The target is a DUF3006 domain-containing protein from a Gemmatimonadota bacterium.

Target sequence: MKILREGDRGCALAPERGRVEIVYEYRTVELERPKATVSNVLVGVDTETGEVLAVPAQSTPKLKAAREAKKRR

Starting nanobody (both chains numbered sequentially): DVQLVESGGGLVQAGGSLRVSCAASGRTFSDYAIGWFRQAPGKEREFVAAITWSDGSTYYADSVKGRFTISRDSAKNTVYLQMNSLKPEDTAVYYCAAQFQVGGAVGVEEEAYYYWGQGTQVTVSS

Folding the sequences together gives this model.
Amino acid sequence: MKILREGDRGCALAPERGRVEIVYEYRTVELERPKATVSNVLVGVDTETGEVLAVPAQSTPKLKAAREAKKRR
Amino acid sequence: DVQLVESGGGLVQAGGSLRVSCAASGRTFSDYAIGWFRQAPGKEREFVAAITWSDGSTYYADSVKGRFTISRDSAKNTVYLQMNSLKPEDTAVYYCAAQFQVGGAVGVEEEAYYYWGQGTQVTVSS
Repeated sequence: MKILREGDRGCALAPERGRVEIVYEYRTVELERPKATVSNVLVGVDTETGEVLAVPAQSTPKLKAAREAKKRR
Repeated sequence: DVQLVESGGGLVQAGGSLRVSCAASGRTFSDYAIGWFRQAPGKEREFVAAITWSDGSTYYADSVKGRFTISRDSAKNTVYLQMNSLKPEDTAVYYCAAQFQVGGAVGVEEEAYYYWGQGTQVTVSS
């Protein structure tokens, strides 16, 4: 499995727009239910709009951990 | 954690239909999109279709649009891929996969998918 780095490019399917090019960047991600803010997450962003469209598999453990931490309370 | 198990693969004549299923287990799927990839011998795995768990939005590779339909049954935690008008070129191992979703889009590259099933073989004879 390829390791993704900031600046790597890929592709995603967006609603209404279809296939779009993404670039991987570090962003702060806000999760819902429960709410959590996770900093420094590598994500795929739309090269035209800057919108976060995708999460690479290598970032999934960090987001899962943030979800589980909220349940501790 | 999520575990994915595919079923429903088999041998089918060209022009025929087949439905493959992906049973998902785990505490929650609301954060995920579930998709199908396929891999023919000697080729790289390619995206086929995906569905978001939250709102049921569907996405298809161009090569299967109009022939394949992805759906879900939330009560059974199962995703289906109905494959119609099958061609020999559709012969492959079909993999179910899941990606953590934070936006409205789905990744179409395998690097986006964290969880993977073991695959089910679909063979389309001419």

All structures here were modeled, so every effect on binding is a prediction rather than a measurement.

## Variant 1: Y32D+Y59V+F100L+A105V

The nanobody's Phe100 packed against target Leu31, Thr60 and Leu63, and its Ala105 against Ala14 and Leu53. Tyr59 touched target Leu13, while Tyr32 was peripheral. Computed binding went down sharply, so the starting design remained the running best. Leu100 no longer reached target Leu31, and two backbone hydrogen bonds to target Cys11 and Leu13 disappeared, suggesting a poorly seated CDR3.

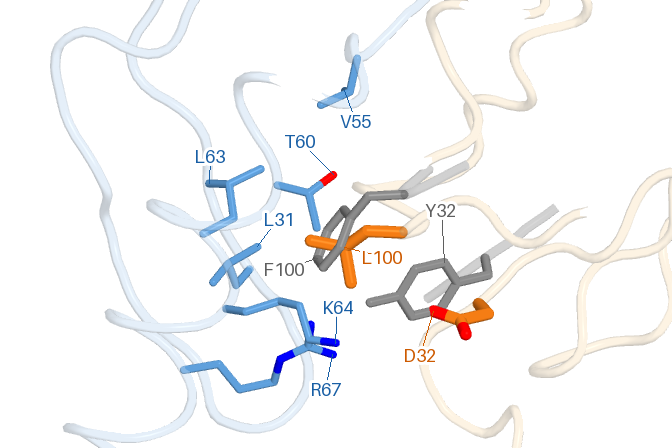
F100L and Y32D near target Leu31, Thr60 and Leu63, with old side chains gray, new ones orange and target residues blue. In every panel, a dashed line is a polar contact in that particular model; only those that persist from model to model count as bonds in the text.

## Variant 2: A112F

Ala112, in CDR3, only grazed target Val55, Pro56 and Ala57. The mutation was predicted to improve binding and became the running best. Phe112 packed against target Ile22, Tyr24, Ala54 and Val55, and the nanobody's Ala105 gained a backbone hydrogen bond to Leu53. The ring probably filled hydrophobic space that a methyl group had left empty.

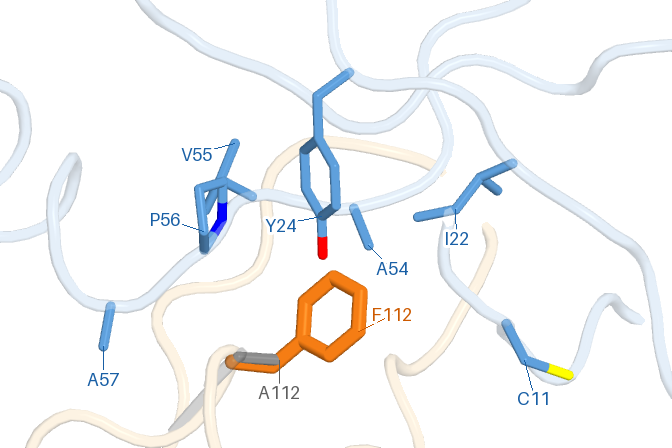
A112F beside target Ile22, Tyr24, Ala54 and Val55.

## Variant 3: S30D

Ser30, in CDR1, had no stable contact with the target. Computed binding was essentially unchanged, and the mutation was not kept. Asp30 found no partner either.

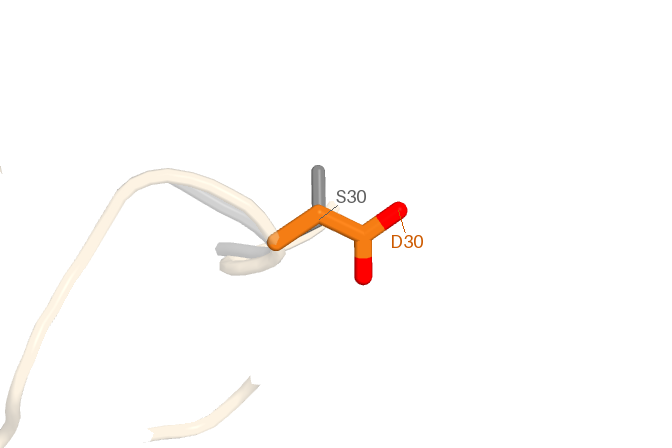
S30D, with no target residue close enough to draw.

## Variant 4: V102A+G103L+G104E+E111R

In CDR3, Val102 packed against target Val29 and Val55, and Glu111 against Lys2 and Leu4, while both glycines skimmed Val52 and Leu53. The calculation strongly disfavored this set, and it was discarded. Leu103 gained packing and Arg111 a hydrogen bond, but Ala102 lost its hydrophobic contacts and Glu109 let go of target Gly10 and the Cys11 backbone. Those losses may have outweighed the gains.

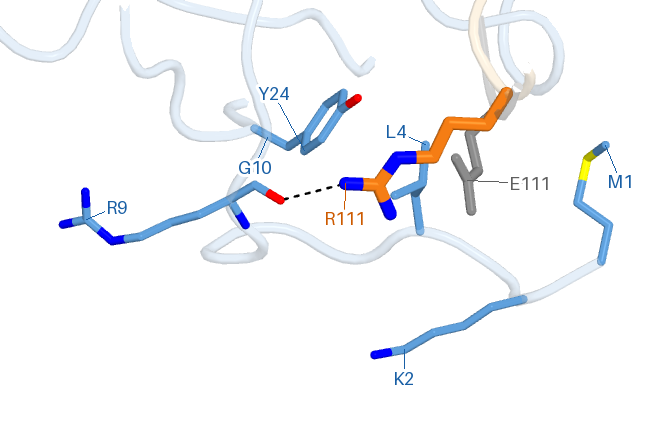
E111R near target Lys2, Leu4 and Arg9.

## Variant 5: R27K+T28S+Y59H+Y115L

The nanobody's Arg27 formed a salt bridge with target Glu68, Tyr59 touched Leu13, and Tyr115 hydrogen-bonded to Lys64. Thr28 had no partner. This variant was expected to be a weaker binder and was dropped. Lys27 and His59 preserved their contacts, but leucine cannot replace a tyrosine hydroxyl, so the lost bond to target Lys64 was a plausible cost.

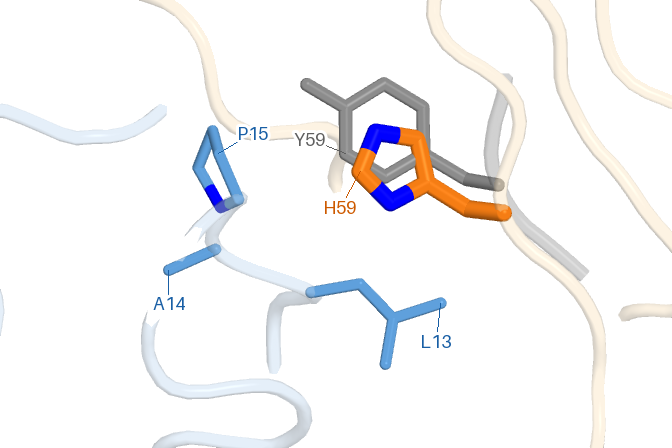
Y59H beside target Leu13, Ala14 and Pro15.

## Variant 6: Q99I

Gln99, in CDR3, lightly brushed target Ala54. Its replacement was computed to be unfavorable, so glutamine stayed. Ile99 merely brushed target Val55, while neighboring CDR3 contacts rearranged, with some lost and others gained. The branched side chain may have altered the loop's shape, though the contacts gave no clear explanation.

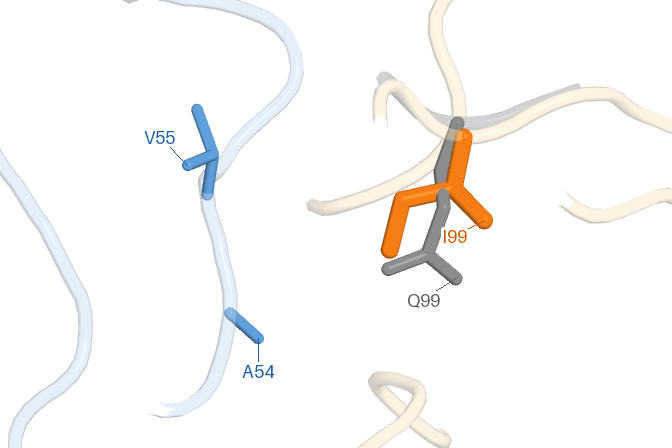
Q99I near target Ala54 and Val55.

## Variant 7: G107R+F112Y

The nanobody's Gly107 lay close to target Cys11, Ala12 and Ala54, and Phe112 occupied the Ile22/Tyr24 patch. The pair was predicted to impair binding severely and was rejected. No reliable binding pose emerged. A long, charged arginine or an added hydroxyl might each fit poorly in these nonpolar surroundings, but their effects could not be separated.

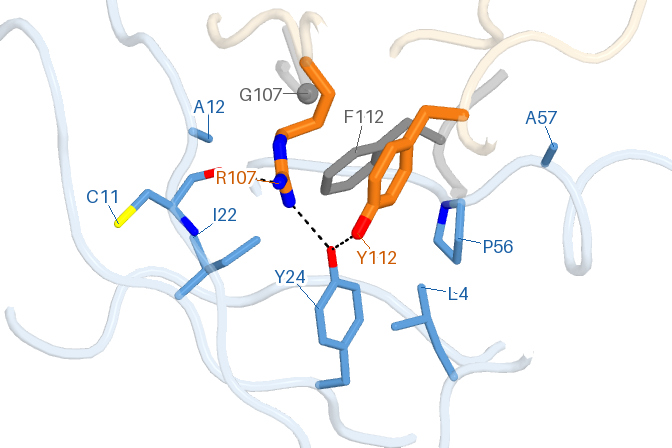
F112Y and G107R near target Cys11, Ala12, Ile22 and Tyr24.

## Variant 8: F112L+Y114F

Phe112 sat in the target's hydrophobic patch, and the nanobody's Tyr114 rested on target Ala57, Thr60 and Pro61. Computed binding went down, leaving the running best unchanged. Phe114 kept the same partners, whereas Leu112 packed only against target Pro56. Leucine's shorter reach was the likelier problem.

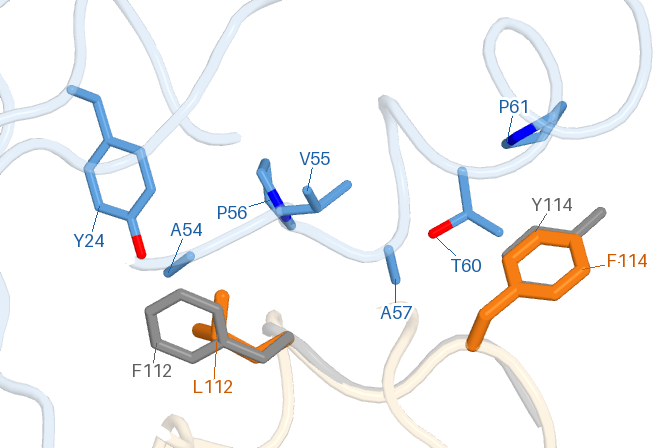
F112L and Y114F near target Tyr24, Pro56, Thr60 and Pro61.

## Variant 9: A105Q+Y113D+Y114S+Y115W

In CDR3, Ala105 contacted target Ala14 and Leu53, Tyr113 grazed Ala57, Tyr114 covered the start of the target helix, and Tyr115 bonded to Lys64. The combination was computed to be highly unfavorable and was set aside. The pose shifted, and nanobody positions 113 to 115 all lost contact. New polar interactions with target Arg19 and Tyr24 apparently could not compensate.

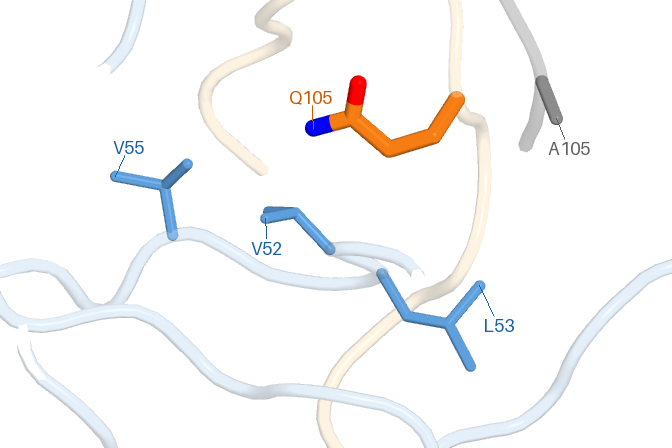
A105Q near target Val52, Leu53 and Val55, with the old binder laid onto the new pose.

## Variant 10: T52S+G103S

Thr52, in CDR2, made no lasting contact, and Gly103, in CDR3, skimmed target Val52 and Leu53. The calculation favored the pair, which joined A112F in the running best. Ser103 packed against target Leu53 and hydrogen-bonded to its backbone, while Ala105 gave up its own bond there. Val102 traded target Val29 for Ala54. Since Ser52 touched nothing, Ser103 was the likelier contributor, although it was not tested alone.

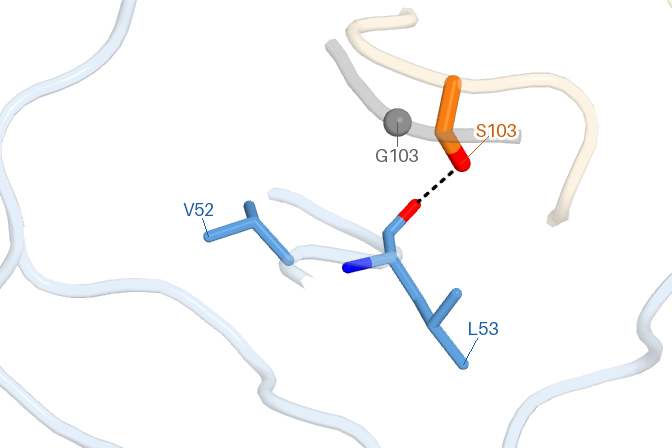
G103S beside target Val52 and Leu53.

## Variant 11: S30D

In the updated running best, the nanobody's Ser30 still lacked a partner. The mutation was computed to be neutral, and serine was retained. Asp30 only brushed target Arg33, probably too loosely to matter.

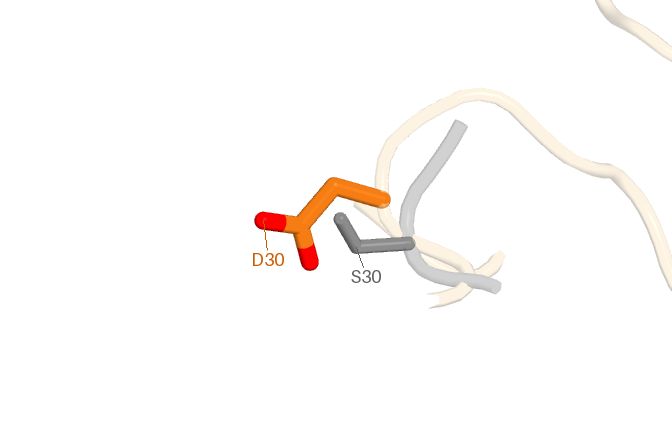
S30D, with no target residue within drawing range.

## Variant 12: A105V+E109K+F112P+Y115D

All four CDR3 residues touched the target: Ala105 at Ala14 and Leu53, Glu109 at Gly10 and Cys11, Phe112 at the hydrophobic patch, and Tyr115 at Lys64. This variant was expected to be a far weaker binder and was abandoned. It could not be placed reliably on the target. Removing two aromatic rings, reversing a charge and constraining the backbone with proline probably disrupted too much at once.

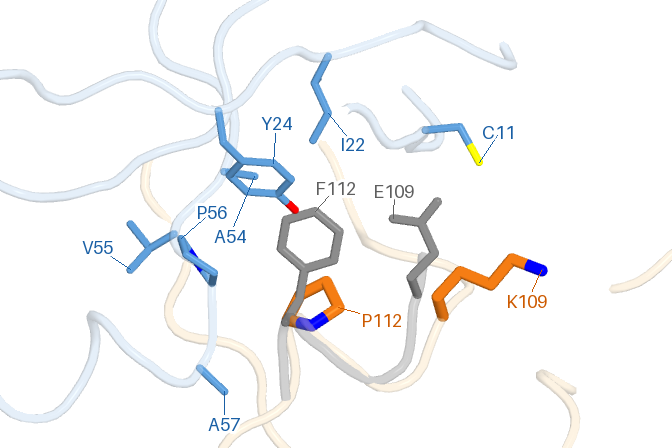
F112P and E109K near target Cys11, Ile22 and Tyr24.

## Variant 13: F29L+S30D+F100W+V106I

The nanobody's Phe29 and Ser30 made no stable contacts. Phe100 packed against target Leu31, Thr60 and Leu63, and Val106 paired with the Leu13 backbone. Computed binding went up, and all four mutations entered the running best.

Trp100 kept both target leucines and exchanged Thr60 for Lys64 and Arg67, whose long side chains can lie against a broad ring. In CDR1, Asp30 now engaged target Arg33, Asp31 formed a salt bridge with it, and Thr28 packed against Arg67. Ile106 preserved the backbone bond, and Leu29 touched nothing. Because S30D alone had been neutral, any benefit from it presumably depended on the accompanying mutations.

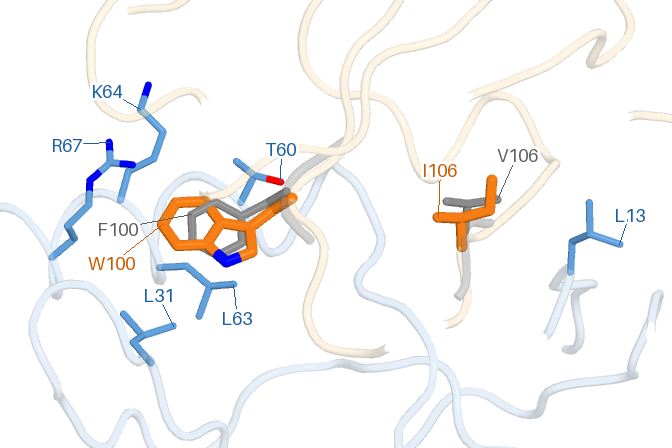
F100W and V106I near target Leu13, Leu31, Leu63, Lys64 and Arg67.

## Variant 14: R27D+Y59H+G107Y+Y113F

The nanobody's Arg27 now sat near the like-charged target Lys71, while Tyr59, Gly107 and Tyr113 made only glancing contacts. These mutations were predicted to impair binding and were not adopted. Asp27 formed salt bridges with target Lys64 and Arg67 but approached the acidic Glu68, and His59 touched Pro15. Tyr107 packed against target Ala14 and Leu53, which Ala105 lost, so the bulky ring may have displaced a better-fitting arrangement.

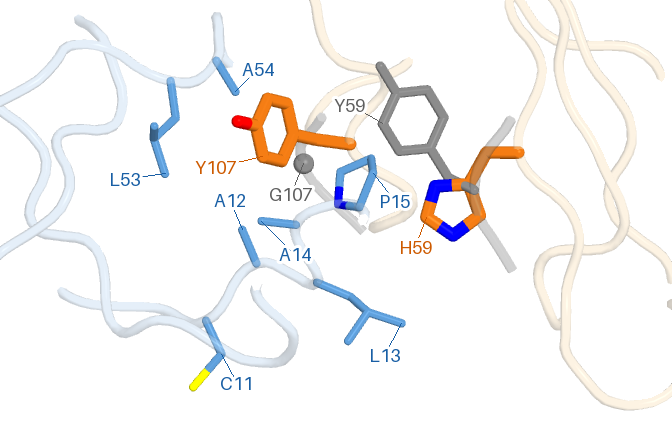
G107Y and Y59H near target Ala12, Ala14, Pro15 and Leu53.

## Variant 15: T28G+D30G+W100L+F112G

The nanobody's Thr28 and Asp30 contacted target Arg67 and Arg33, respectively, while Trp100 and Phe112 covered two hydrophobic patches. The calculation disfavored the variant, so the running best stood. The glycines made little or no contact, and Leu100 reached only target Thr60 and Leu63. Burying less surface was the likely cause.

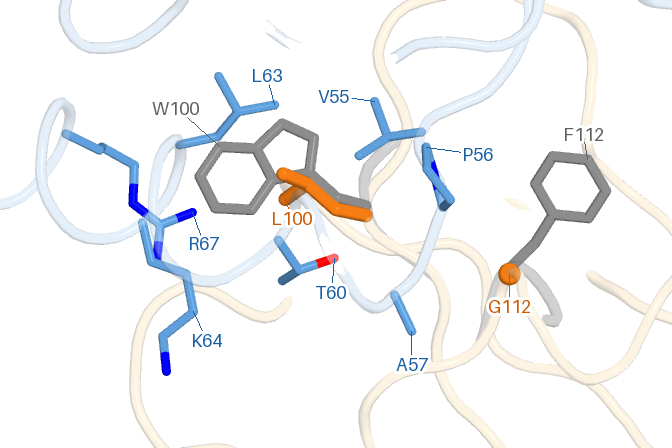
W100L and F112G near target Val55, Pro56, Leu63 and Arg67.

## Variant 16: D30E+Y32T+S103G+Y113Q

The nanobody's Asp30 engaged target Arg33, and Ser103 bonded to the Leu53 backbone. Tyr32 grazed target Lys64 and Arg67, and Tyr113 grazed Ala57. Computed binding fell steeply, and the set was rejected. Glu30 formed a salt bridge with target Arg33, but Asp31 lost its own. Gly103 could not supply serine's hydrogen bond, and packing by Thr28 and Val102 diminished. Several losses probably added up.

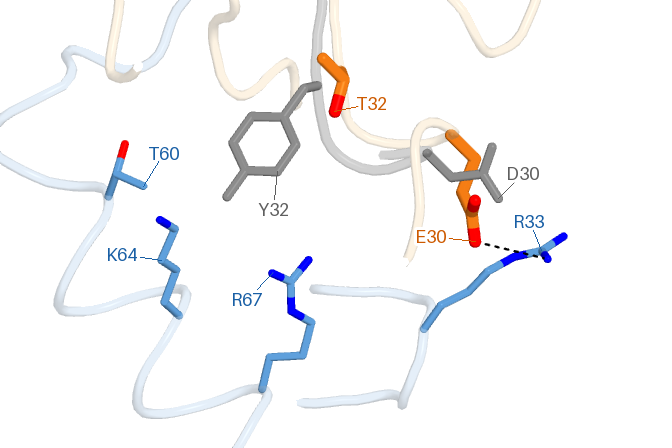
D30E and Y32T near target Arg33, Lys64 and Arg67.

## What the predictions favor

The overall best was variant 13, carrying F29L+S30D+T52S+F100W+G103S+V106I+A112F. It had a confidently modeled interface and was expected to be a much stronger binder than the start.

Final sequence: DVQLVESGGGLVQAGGSLRVSCAASGRTLDDYAIGWFRQAPGKEREFVAAISWSDGSTYYADSVKGRFTISRDSAKNTVYLQMNSLKPEDTAVYYCAAQWQVSGAIGVEEEFYYYWGQGTQVTVSS

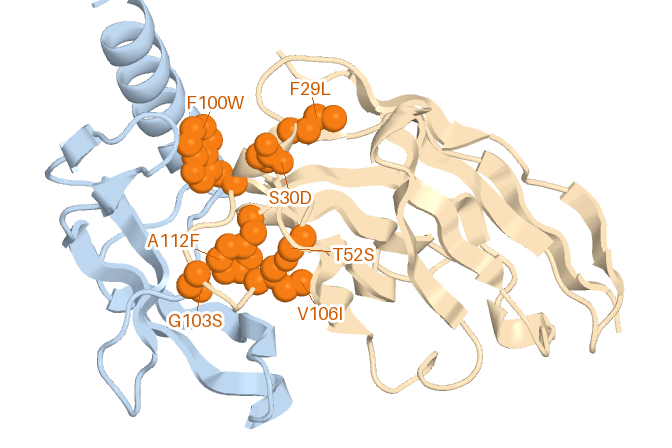
The final complex, with the target pale blue, the nanobody pale orange and mutated side chains as orange spheres.

The predictions favor a CDR3 that combines aromatic packing with backbone pairing. Phe112 against target Ile22 and Tyr24 has the clearest support, as the only gain from a single mutation. The favored design also places tryptophan at 100 against target Leu31, Leu63, Lys64 and Arg67, an aromatic ring at 114 over Pro61, and Tyr115's hydroxyl at Lys64.

Nanobody positions 106, 108 and 111 pair with the backbones of target Leu13, Cys11 and Ala57. Compact residues appear to suit the stretch before them: hydrophobic Val102, hydrogen-bonding Ser103 and small Ala105. In CDR1, Asp30 and Asp31 complement the target's basic Arg33 and Arg67.

The calculations argue against isoleucine at 99 and, less directly because those mutations came in groups, against shrinking the aromatic residues, enlarging 105 or 107, or making 109 or 111 basic. New contacts were generally a poor trade when they cost CDR3 its existing fit.